Reshaping a minibinder against ion-translocating oxidoreductase subunit G

The starting design was a 65-residue minibinder set against a helical surface and a neighbouring strand of ion-translocating oxidoreductase complex subunit G, from Buchnera aphidicola subsp. Acyrthosiphon pisum. All structures and binding outcomes here were computed, and none was measured.

Target sequence, possibly a single domain: MPSNIYHTFEKKSYKIKNKLLGDHKIHNLWVLFKNKKPVAAIVETTAPDGYSGAINMLVAAYFNGEIINARVLSHKETPGIGDKIDLSISNWITRFTGMYVASIEDKDFKLRKYGGKIEQFTGATITPQSVTNSIKRTVVFIKKIPFIFDFLNKGIYEYQKFFK

Starting design: MSEEEKKLEEFLRFLKSEEEELIELFDDFELYDEDGNPLIGFVFEAIENDNIETLIKFMKILERF

Co-folded model of the target and the binder:
């Protein structure tokens, strides 16, 4: 279910490709605008290295790196072991809400087993680390979006200057 | 050359002057229009090959953006 925060934004959708999204496939991106200013994005992303294979996810974040939420869309994890990434099974994934990703090398954005701040669930390490890494990469990607849009707007301005 | 061709060459020079920034910013990034055309791919193709026809494709997509 979309949160109520999404009701206050206009959305534009895009088809995109980037290695930070975990594979070489086309992903959906939604950019959220407030007063015609882009402020956040929602992106489909993949954790390619789950224990039982690829995990498809949806990640939303503000461009400052604050996570709005993260959700698993599909997975093949073994019930009772790795499936606690799924909100229908466990609320573990809701711990990411409100967290910040500073950079790809953010030391806090790892499982506690590896020196970070993210609690894992009992019985699995590979899958929760895979999801954590995917969320981190995806937020790093989201943080690039305003710079991409700034360049495209600069291009539009230069184009209009020469042709108008 | 025509006035339009002169303006297209000036815009291509602008894109070339930004090439190093484009490479860093768009590292392994692609954006697709409704028809599946690769916007970023068209930019680099135009720069690399001095391809005015590809530049026109990019500009048409950019106008909708």
């Amino acid at each position: 279910m979309p949160s109520n925060i999404y009701h206050t934004f206009e959305k534009k959708s895009y088809k995109i490709k980037n290695k930070l999204l975990g594979d070489h496939k086309i992903h959906n991106l939604w950019v959220l605008f407030k007063n015609k200013k882009p402020v956040a994005a929602i992106v489909e992303t993949t954790a390619p290295d789950g224990y039982s294979g690829a995990i498809n996810m949806l990640v939303a974040a503000y461009f400052n790196g604050e996570i709005i939420n993260a959700r698993v869309l599909s997975h093949k994890e073994t019930p009772g072991i790795g499936d606690k990434i799924d909100l229908s099974i466990s609320n573990w994934i809701t711990r990411f809400t409100g967290m910040y990703v500073a950079s790809i090398e953010d030391k806090d954005f790892k499982l506690r087993k590896y020196g970070g701040k993210i609690e894992q669930f009992t019985g699995a390490t590979i899958t929760p680390q895979s999801v954590t890494n995917s969320i981190k990469r995806t937020v790093v990607f989201i943080k690039k979006i305003p710079f991409i849009f700034d360049f495209l707007n600069k291009g539009i301005y230069e184009y209009q200057k020469f042709f108008k | 050359m025509s006035e339009e061709e002169k303006k297209l060459e000036e815009f291509l020079r602008f894109l070339k002057s930004e090439e190093e920034e484009l490479i860093e910013l768009f590292d392994d990034f692609e954006l697709y229009d409704e028809d599946g055309n690769p916007l970023i791919g068209f930019v680099f193709e135009a720069i690399e090959n001095d391809n005015i026809e590809t530049l026109i494709k990019f500009m048409k997509i950019l106008e909708r953006f």

The binder's first and third helices covered target Phe147, Ile148, Phe151, Tyr159 and Phe163. Its short strand paired with the backbone of target Lys15 and Lys17, and an acidic loop met target Asn18 and Lys19. Each round applied swaps to the template, the best binder so far.

1. Leucine 22 to lysine, leucine 25 to valine, aspartate 28 to glycine and phenylalanine 29 to leucine together appeared detrimental to predicted binding. The old leucines and phenylalanine had covered a hydrophobic patch around target Ile148, while the aspartate had held target Asn18 and Lys19. Lost burial may have mattered, but no reliable pose emerged to show it. The template stood.

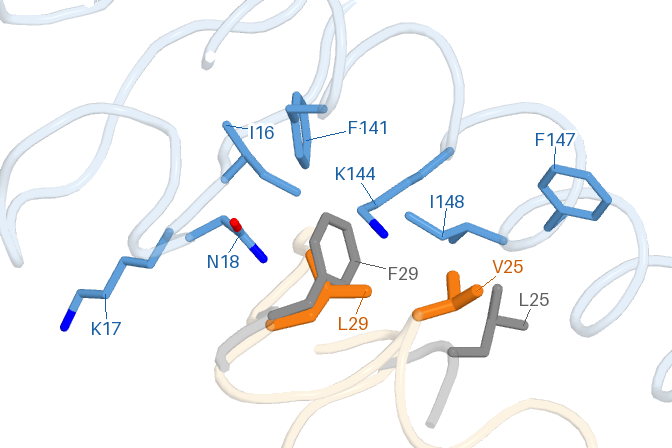
Phenylalanine 29 to leucine and leucine 25 to valine near target Ile16, Phe141 and Ile148, with old side chains gray, new ones orange and target residues blue. Here and below, any dashes link polar atoms that lie close in one sampled model; the discussion ignores those that don't recur across predictions.

2. The variant with leucine 22 to arginine, glutamate 24 to aspartate and methionine 59 to leucine was predicted to bind worse. Binder Leu22 had rested on target Phe151, and binder Met59 on target Tyr159 and Phe163. The variant's placement was too uncertain to explain the loss, and it was dropped.

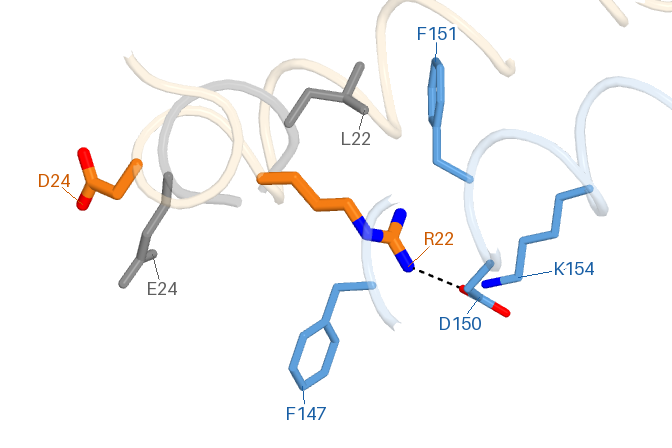
Leucine 22 to arginine and glutamate 24 to aspartate near target Asp150 and Phe151, with the old binder laid onto the new pose.

3. Binding-wise, the variant with glutamate 10 to alanine, phenylalanine 11 to isoleucine and aspartate 28 to glutamine was modelled as roughly unchanged. The binder shifted, moving its position 10 from target Phe162 to Tyr159 and its position 11 onto target Ile156. New contacts perhaps offset those lost. The template stayed.

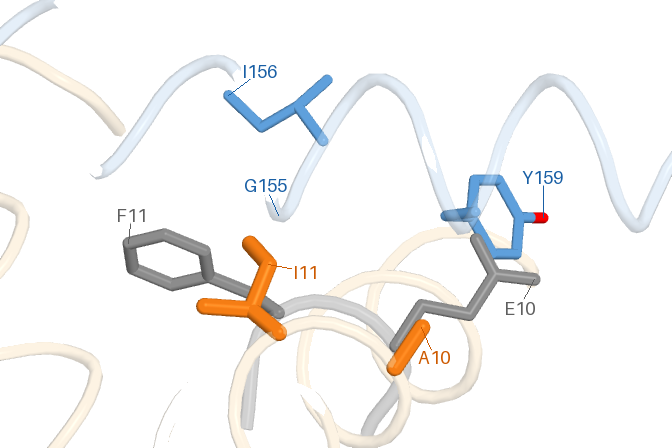
Phenylalanine 11 to isoleucine and glutamate 10 to alanine near target Ile156 and Tyr159, with the old binder overlaid on the new pose.

4. Glutamate 4 to arginine, leucine 25 to valine, tyrosine 32 to tryptophan and valine 43 to alanine appeared highly beneficial to predicted binding. Binder Trp32 kept the strand pairing, and its larger ring also reached target Ile16. Binder Val25 gained a backbone hydrogen bond to target Lys144, and binder Ala43 met target Phe151, suggesting that smaller side chains allowed a closer fit. No swap could be credited alone, and all four entered the template.

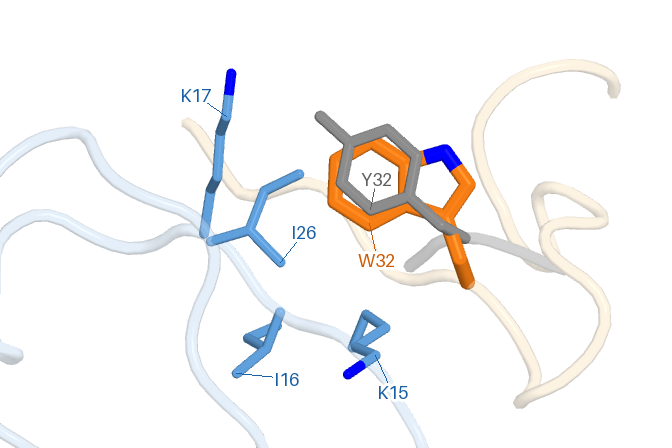
Tyrosine 32 to tryptophan beside target Lys15, Ile16, Lys17 and Ile26.

5. With leucine 8 to methionine and valine 25 to phenylalanine, the design was expected to bind worse. Binder Met8 still touched target Phe163, but binder Phe25 lost the backbone hydrogen bond to target Lys144, possibly because its ring needed more room. Neither swap was kept.

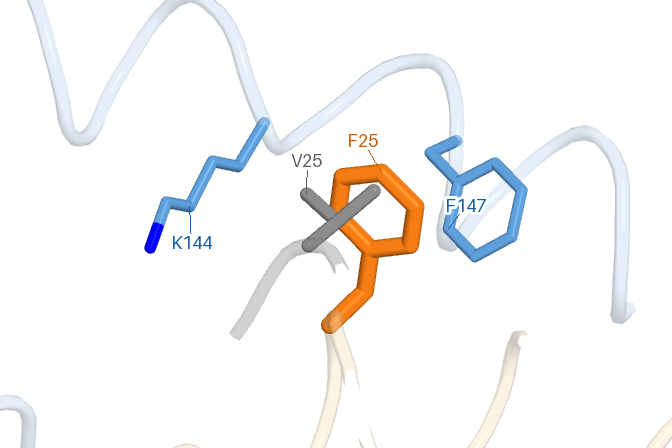
Valine 25 to phenylalanine beside target Lys144 and Phe147.

6. In computed binding, the aspartate 27 to glutamate variant was impaired. This binder loop residue lost its salt bridge to target Lys19 and only grazed the surface, although binder Asp28 took up a bridge instead. Since the charge was conserved, the extra length was the likely fault. Aspartate stayed.

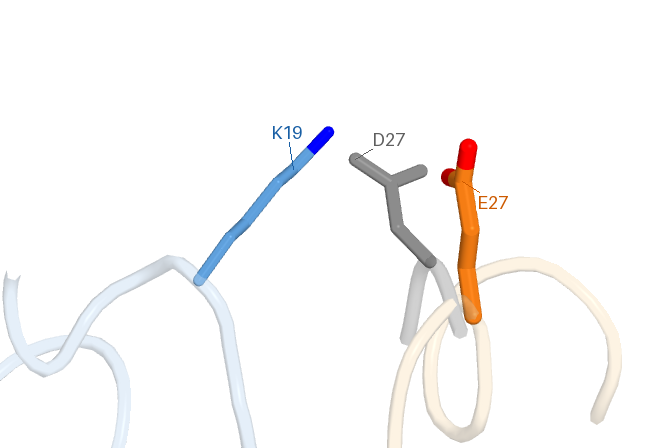
Aspartate 27 to glutamate beside target Lys19.

7. Phenylalanine 14 to aspartate, valine 25 to tryptophan and tryptophan 32 to valine appeared severely detrimental to predicted binding. No trustworthy pose remained. Plausible causes included a new acid near target Glu158, crowding at target Phe147 and lost aromatic cover over the target's strand. The template was retained.

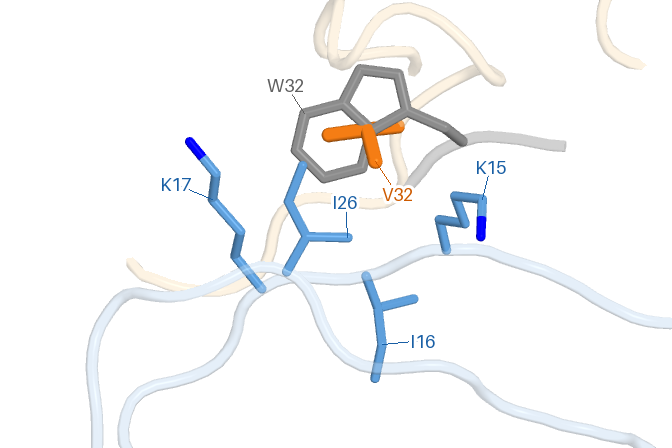
Tryptophan 32 to valine near target Lys15, Ile16, Lys17 and Ile26.

8. The methionine 59 to leucine variant was predicted to bind worse. From the binder's third helix, either side chain reached target Tyr159 and Phe163, so local contacts did not explain the result. Contacts changed elsewhere, including loss of the bridge from binder Asp27 to target Lys19. Methionine stayed.

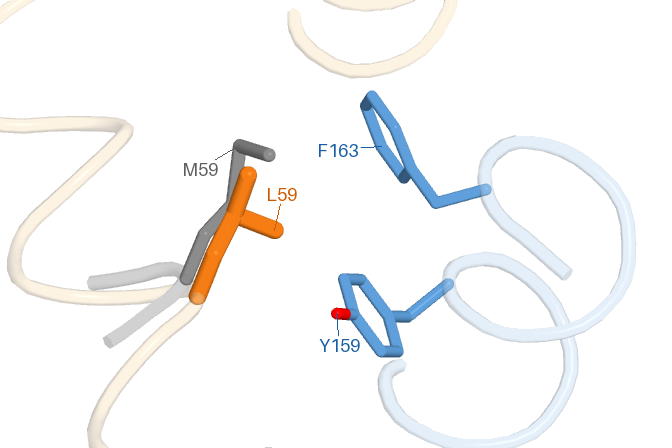
Methionine 59 to leucine beside target Tyr159 and Phe163.

9. Binding-wise, the alanine 43 to tyrosine variant was modelled as probably impaired. This second-helix position still touched target Phe151, but binder Leu15 no longer did, so the added ring may have disturbed neighbouring packing. The swap was not adopted.

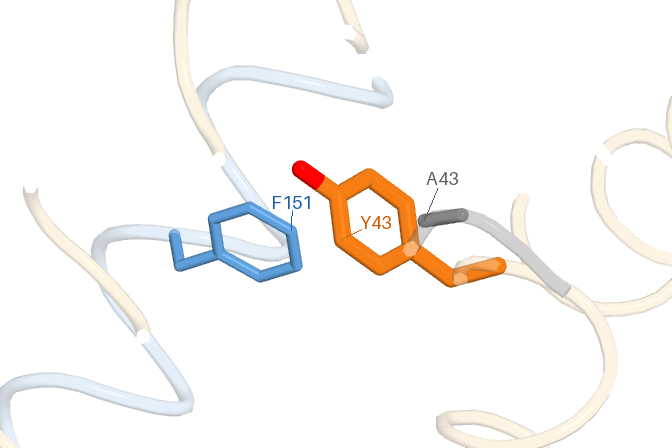
Alanine 43 to tyrosine beside target Phe151.

10. Aspartate 33 to phenylalanine, glutamate 34 to tyrosine and phenylalanine 58 to isoleucine appeared strongly detrimental to computed binding. The binder's loop acids had lain near target Ser13, and its Phe58 against target Leu152. Without a dependable pose, the cause remained unresolved, and the template stood.

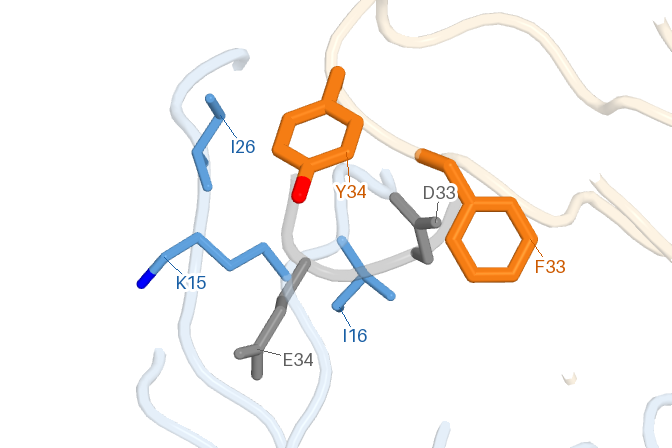
Glutamate 34 to tyrosine and aspartate 33 to phenylalanine near target Lys15, Ile16 and Ile26, with the old binder laid onto the new pose.

11. The methionine 59 to isoleucine variant was predicted to bind better. Binder Ile59 kept target Tyr159 but gave up Phe163, while binder Glu24 gained a backbone hydrogen bond to target Lys144 and binder Val25 reached target Ile148. Because leucine had fared worse here, shape probably mattered more than hydrophobicity alone. This became the template.

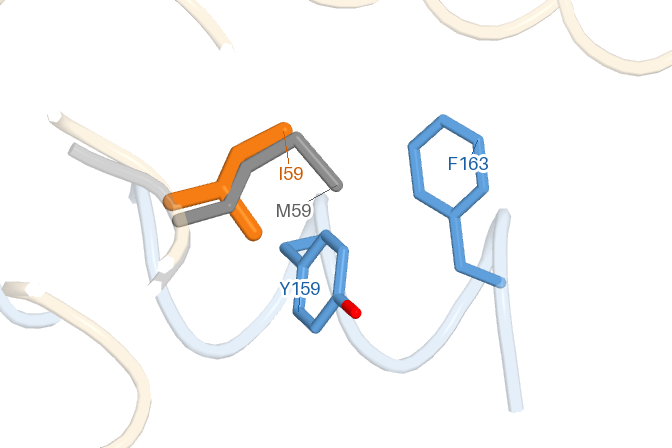
Methionine 59 to isoleucine beside target Tyr159 and Phe163.

12. In predicted binding, the variant with aspartate 28 to glycine and isoleucine 59 to leucine was greatly impaired. Binder Gly28 lost the hydrogen bonds to target Asn18 and Lys19 and may have loosened the loop. Binder Leu59 regained target Phe163 but had already been unfavorable alone, so both swaps may have contributed. Both were discarded.

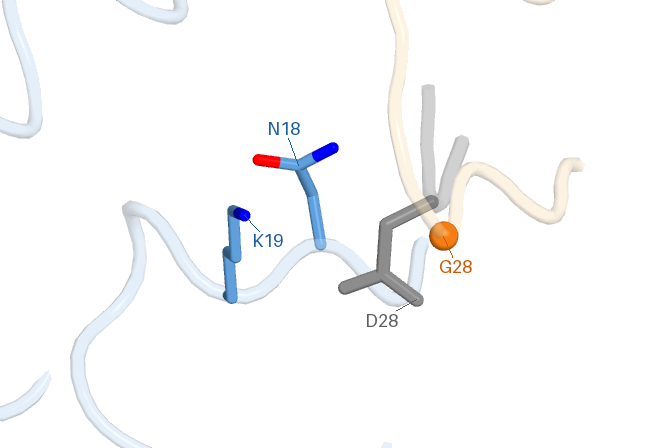
Aspartate 28 to glycine beside target Asn18 and Lys19.

13. Phenylalanine 29 to leucine and isoleucine 40 to leucine appeared slightly beneficial to modelled binding. In the binder's loops, Leu29 kept target Ile16 and Ile148 but lost Phe141, while binder Leu40 added target Ile148 and Phe151 to its contact with Leu152. The wider reach of one perhaps made up for the smaller size of the other. Both joined the template.

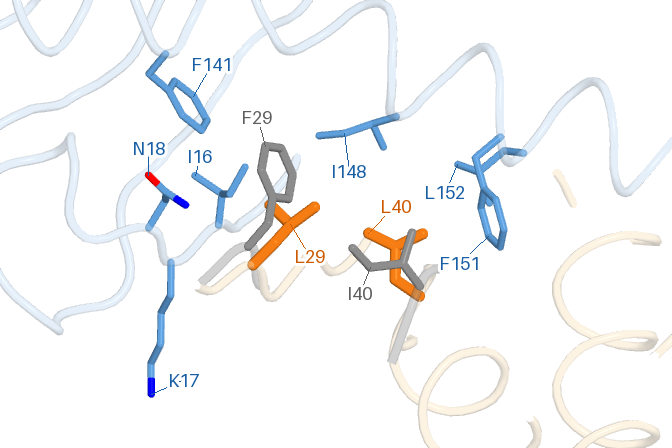
Phenylalanine 29 to leucine and isoleucine 40 to leucine among target Ile16, Phe141, Ile148, Phe151 and Leu152.

14. With leucine 22 to arginine, glutamate 24 to aspartate and lysine 60 to glutamate, the design was expected to bind better. Binder Arg22 still lay against target Phe151 and added a salt bridge to target Asp150 and a hydrogen bond to the backbone of target Phe147, despite the like charge of target Lys154 nearby. The backbone of binder Asp24 bonded to target Lys144, while binder Glu60 made no lasting contact. The first two swaps had been part of the loss in round 2, suggesting that context mattered. All three were carried forward.

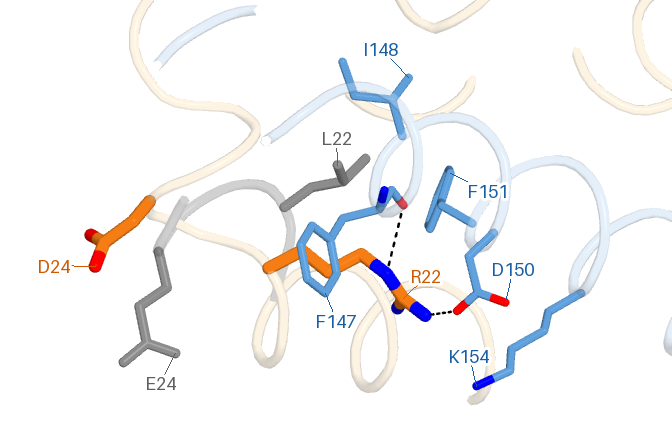
Leucine 22 to arginine and glutamate 24 to aspartate near target Phe147, Asp150, Phe151 and Lys154.

15. Binding-wise, the variant with arginine 22 to leucine and tryptophan 32 to tyrosine was computed to be impaired. Binder Leu22 offered only hydrophobic contact where arginine had also made polar bonds. Binder Tyr32 kept the strand pairing but exchanged target Ile16 and Lys17 for Ile26. Either loss could have mattered, and the template stayed.

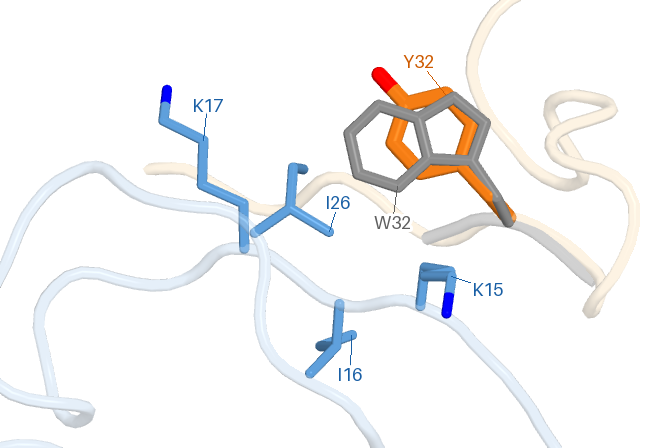
Tryptophan 32 to tyrosine beside target Lys15, Ile16, Lys17 and Ile26.

16. Arginine 22 to methionine and alanine 43 to phenylalanine appeared detrimental to predicted binding. Both new side chains touched target Phe151, but uncharged methionine could not bridge to target Asp150, and a ring at binder position 43 may again have been too bulky. Neither was kept.

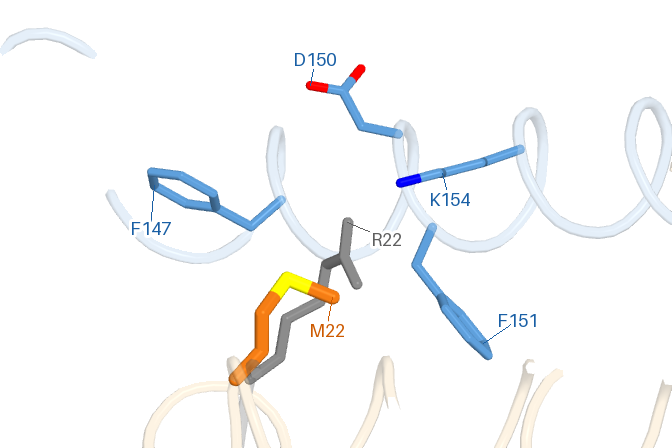
Arginine 22 to methionine near target Phe147, Asp150, Phe151 and Lys154.

17. The variant with glutamate 10 to tyrosine, tryptophan 32 to tyrosine, isoleucine 59 to methionine and glutamate 63 to tyrosine was predicted to bind about the same. Binder Tyr10 gained a hydrogen bond to target Glu158, and binder Met59 regained target Phe163. Binder Tyr32 lost target Ile16 and Lys17, and binder Tyr63 lost the hydrogen bond to target Tyr159. These changes may have cancelled, and the template stood.

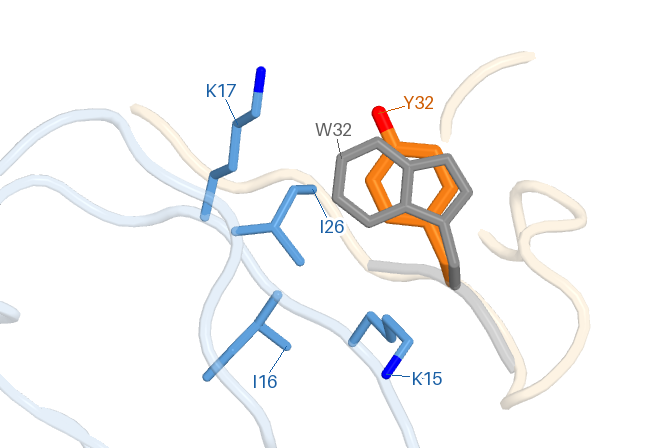
Tryptophan 32 to tyrosine near target Lys15, Ile16, Lys17 and Ile26.

The best design overall came from round 14. Its interface was confidently modelled, and it was predicted to bind far better than the starting design.

Final design: MSEREKKLEEFLRFLKSEEEERIDVFDDLELWDEDGNPLLGFAFEAIENDNIETLIKFIEILERF

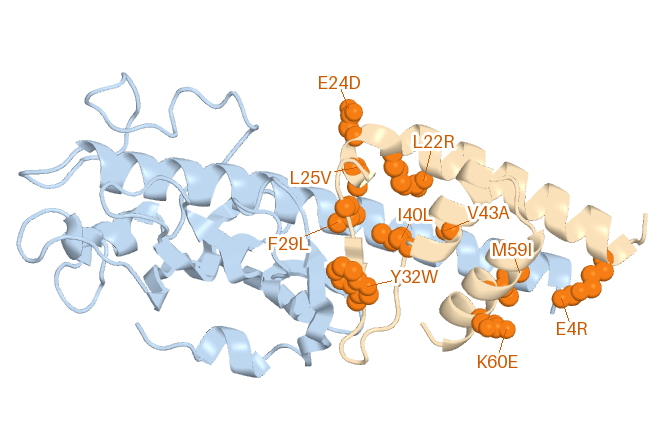
The whole final complex, with the target pale blue, the binder pale orange and side chains that differ from the start as orange spheres.

The predictions favored hydrophobic cover of the target's helical surface from Phe147 to Phe163, supplied by binder Phe11, Phe14, Phe26, Phe58 and Leu62, with leucines at binder positions 29 and 40. Isoleucine was preferred to methionine or leucine at binder position 59, and the better designs carried compact Val25 and Ala43. Along the target's strand, they paired the backbone of binder positions 30 and 32 and laid Trp32 across it. Nearby, binder Asp27 and Asp28 held target Asn18 and Lys19, while in the improved template binder Arg22 combined packing with a salt bridge to target Asp150.

The predictions most directly disfavored glutamate at binder position 27, leucine at 59 and, less certainly, tyrosine at 43. On the weaker evidence of combined swaps, they also argued against large rings at binder position 25, glycine at 28, an acid at 14, a small side chain at 32 and aromatics at 33 and 34.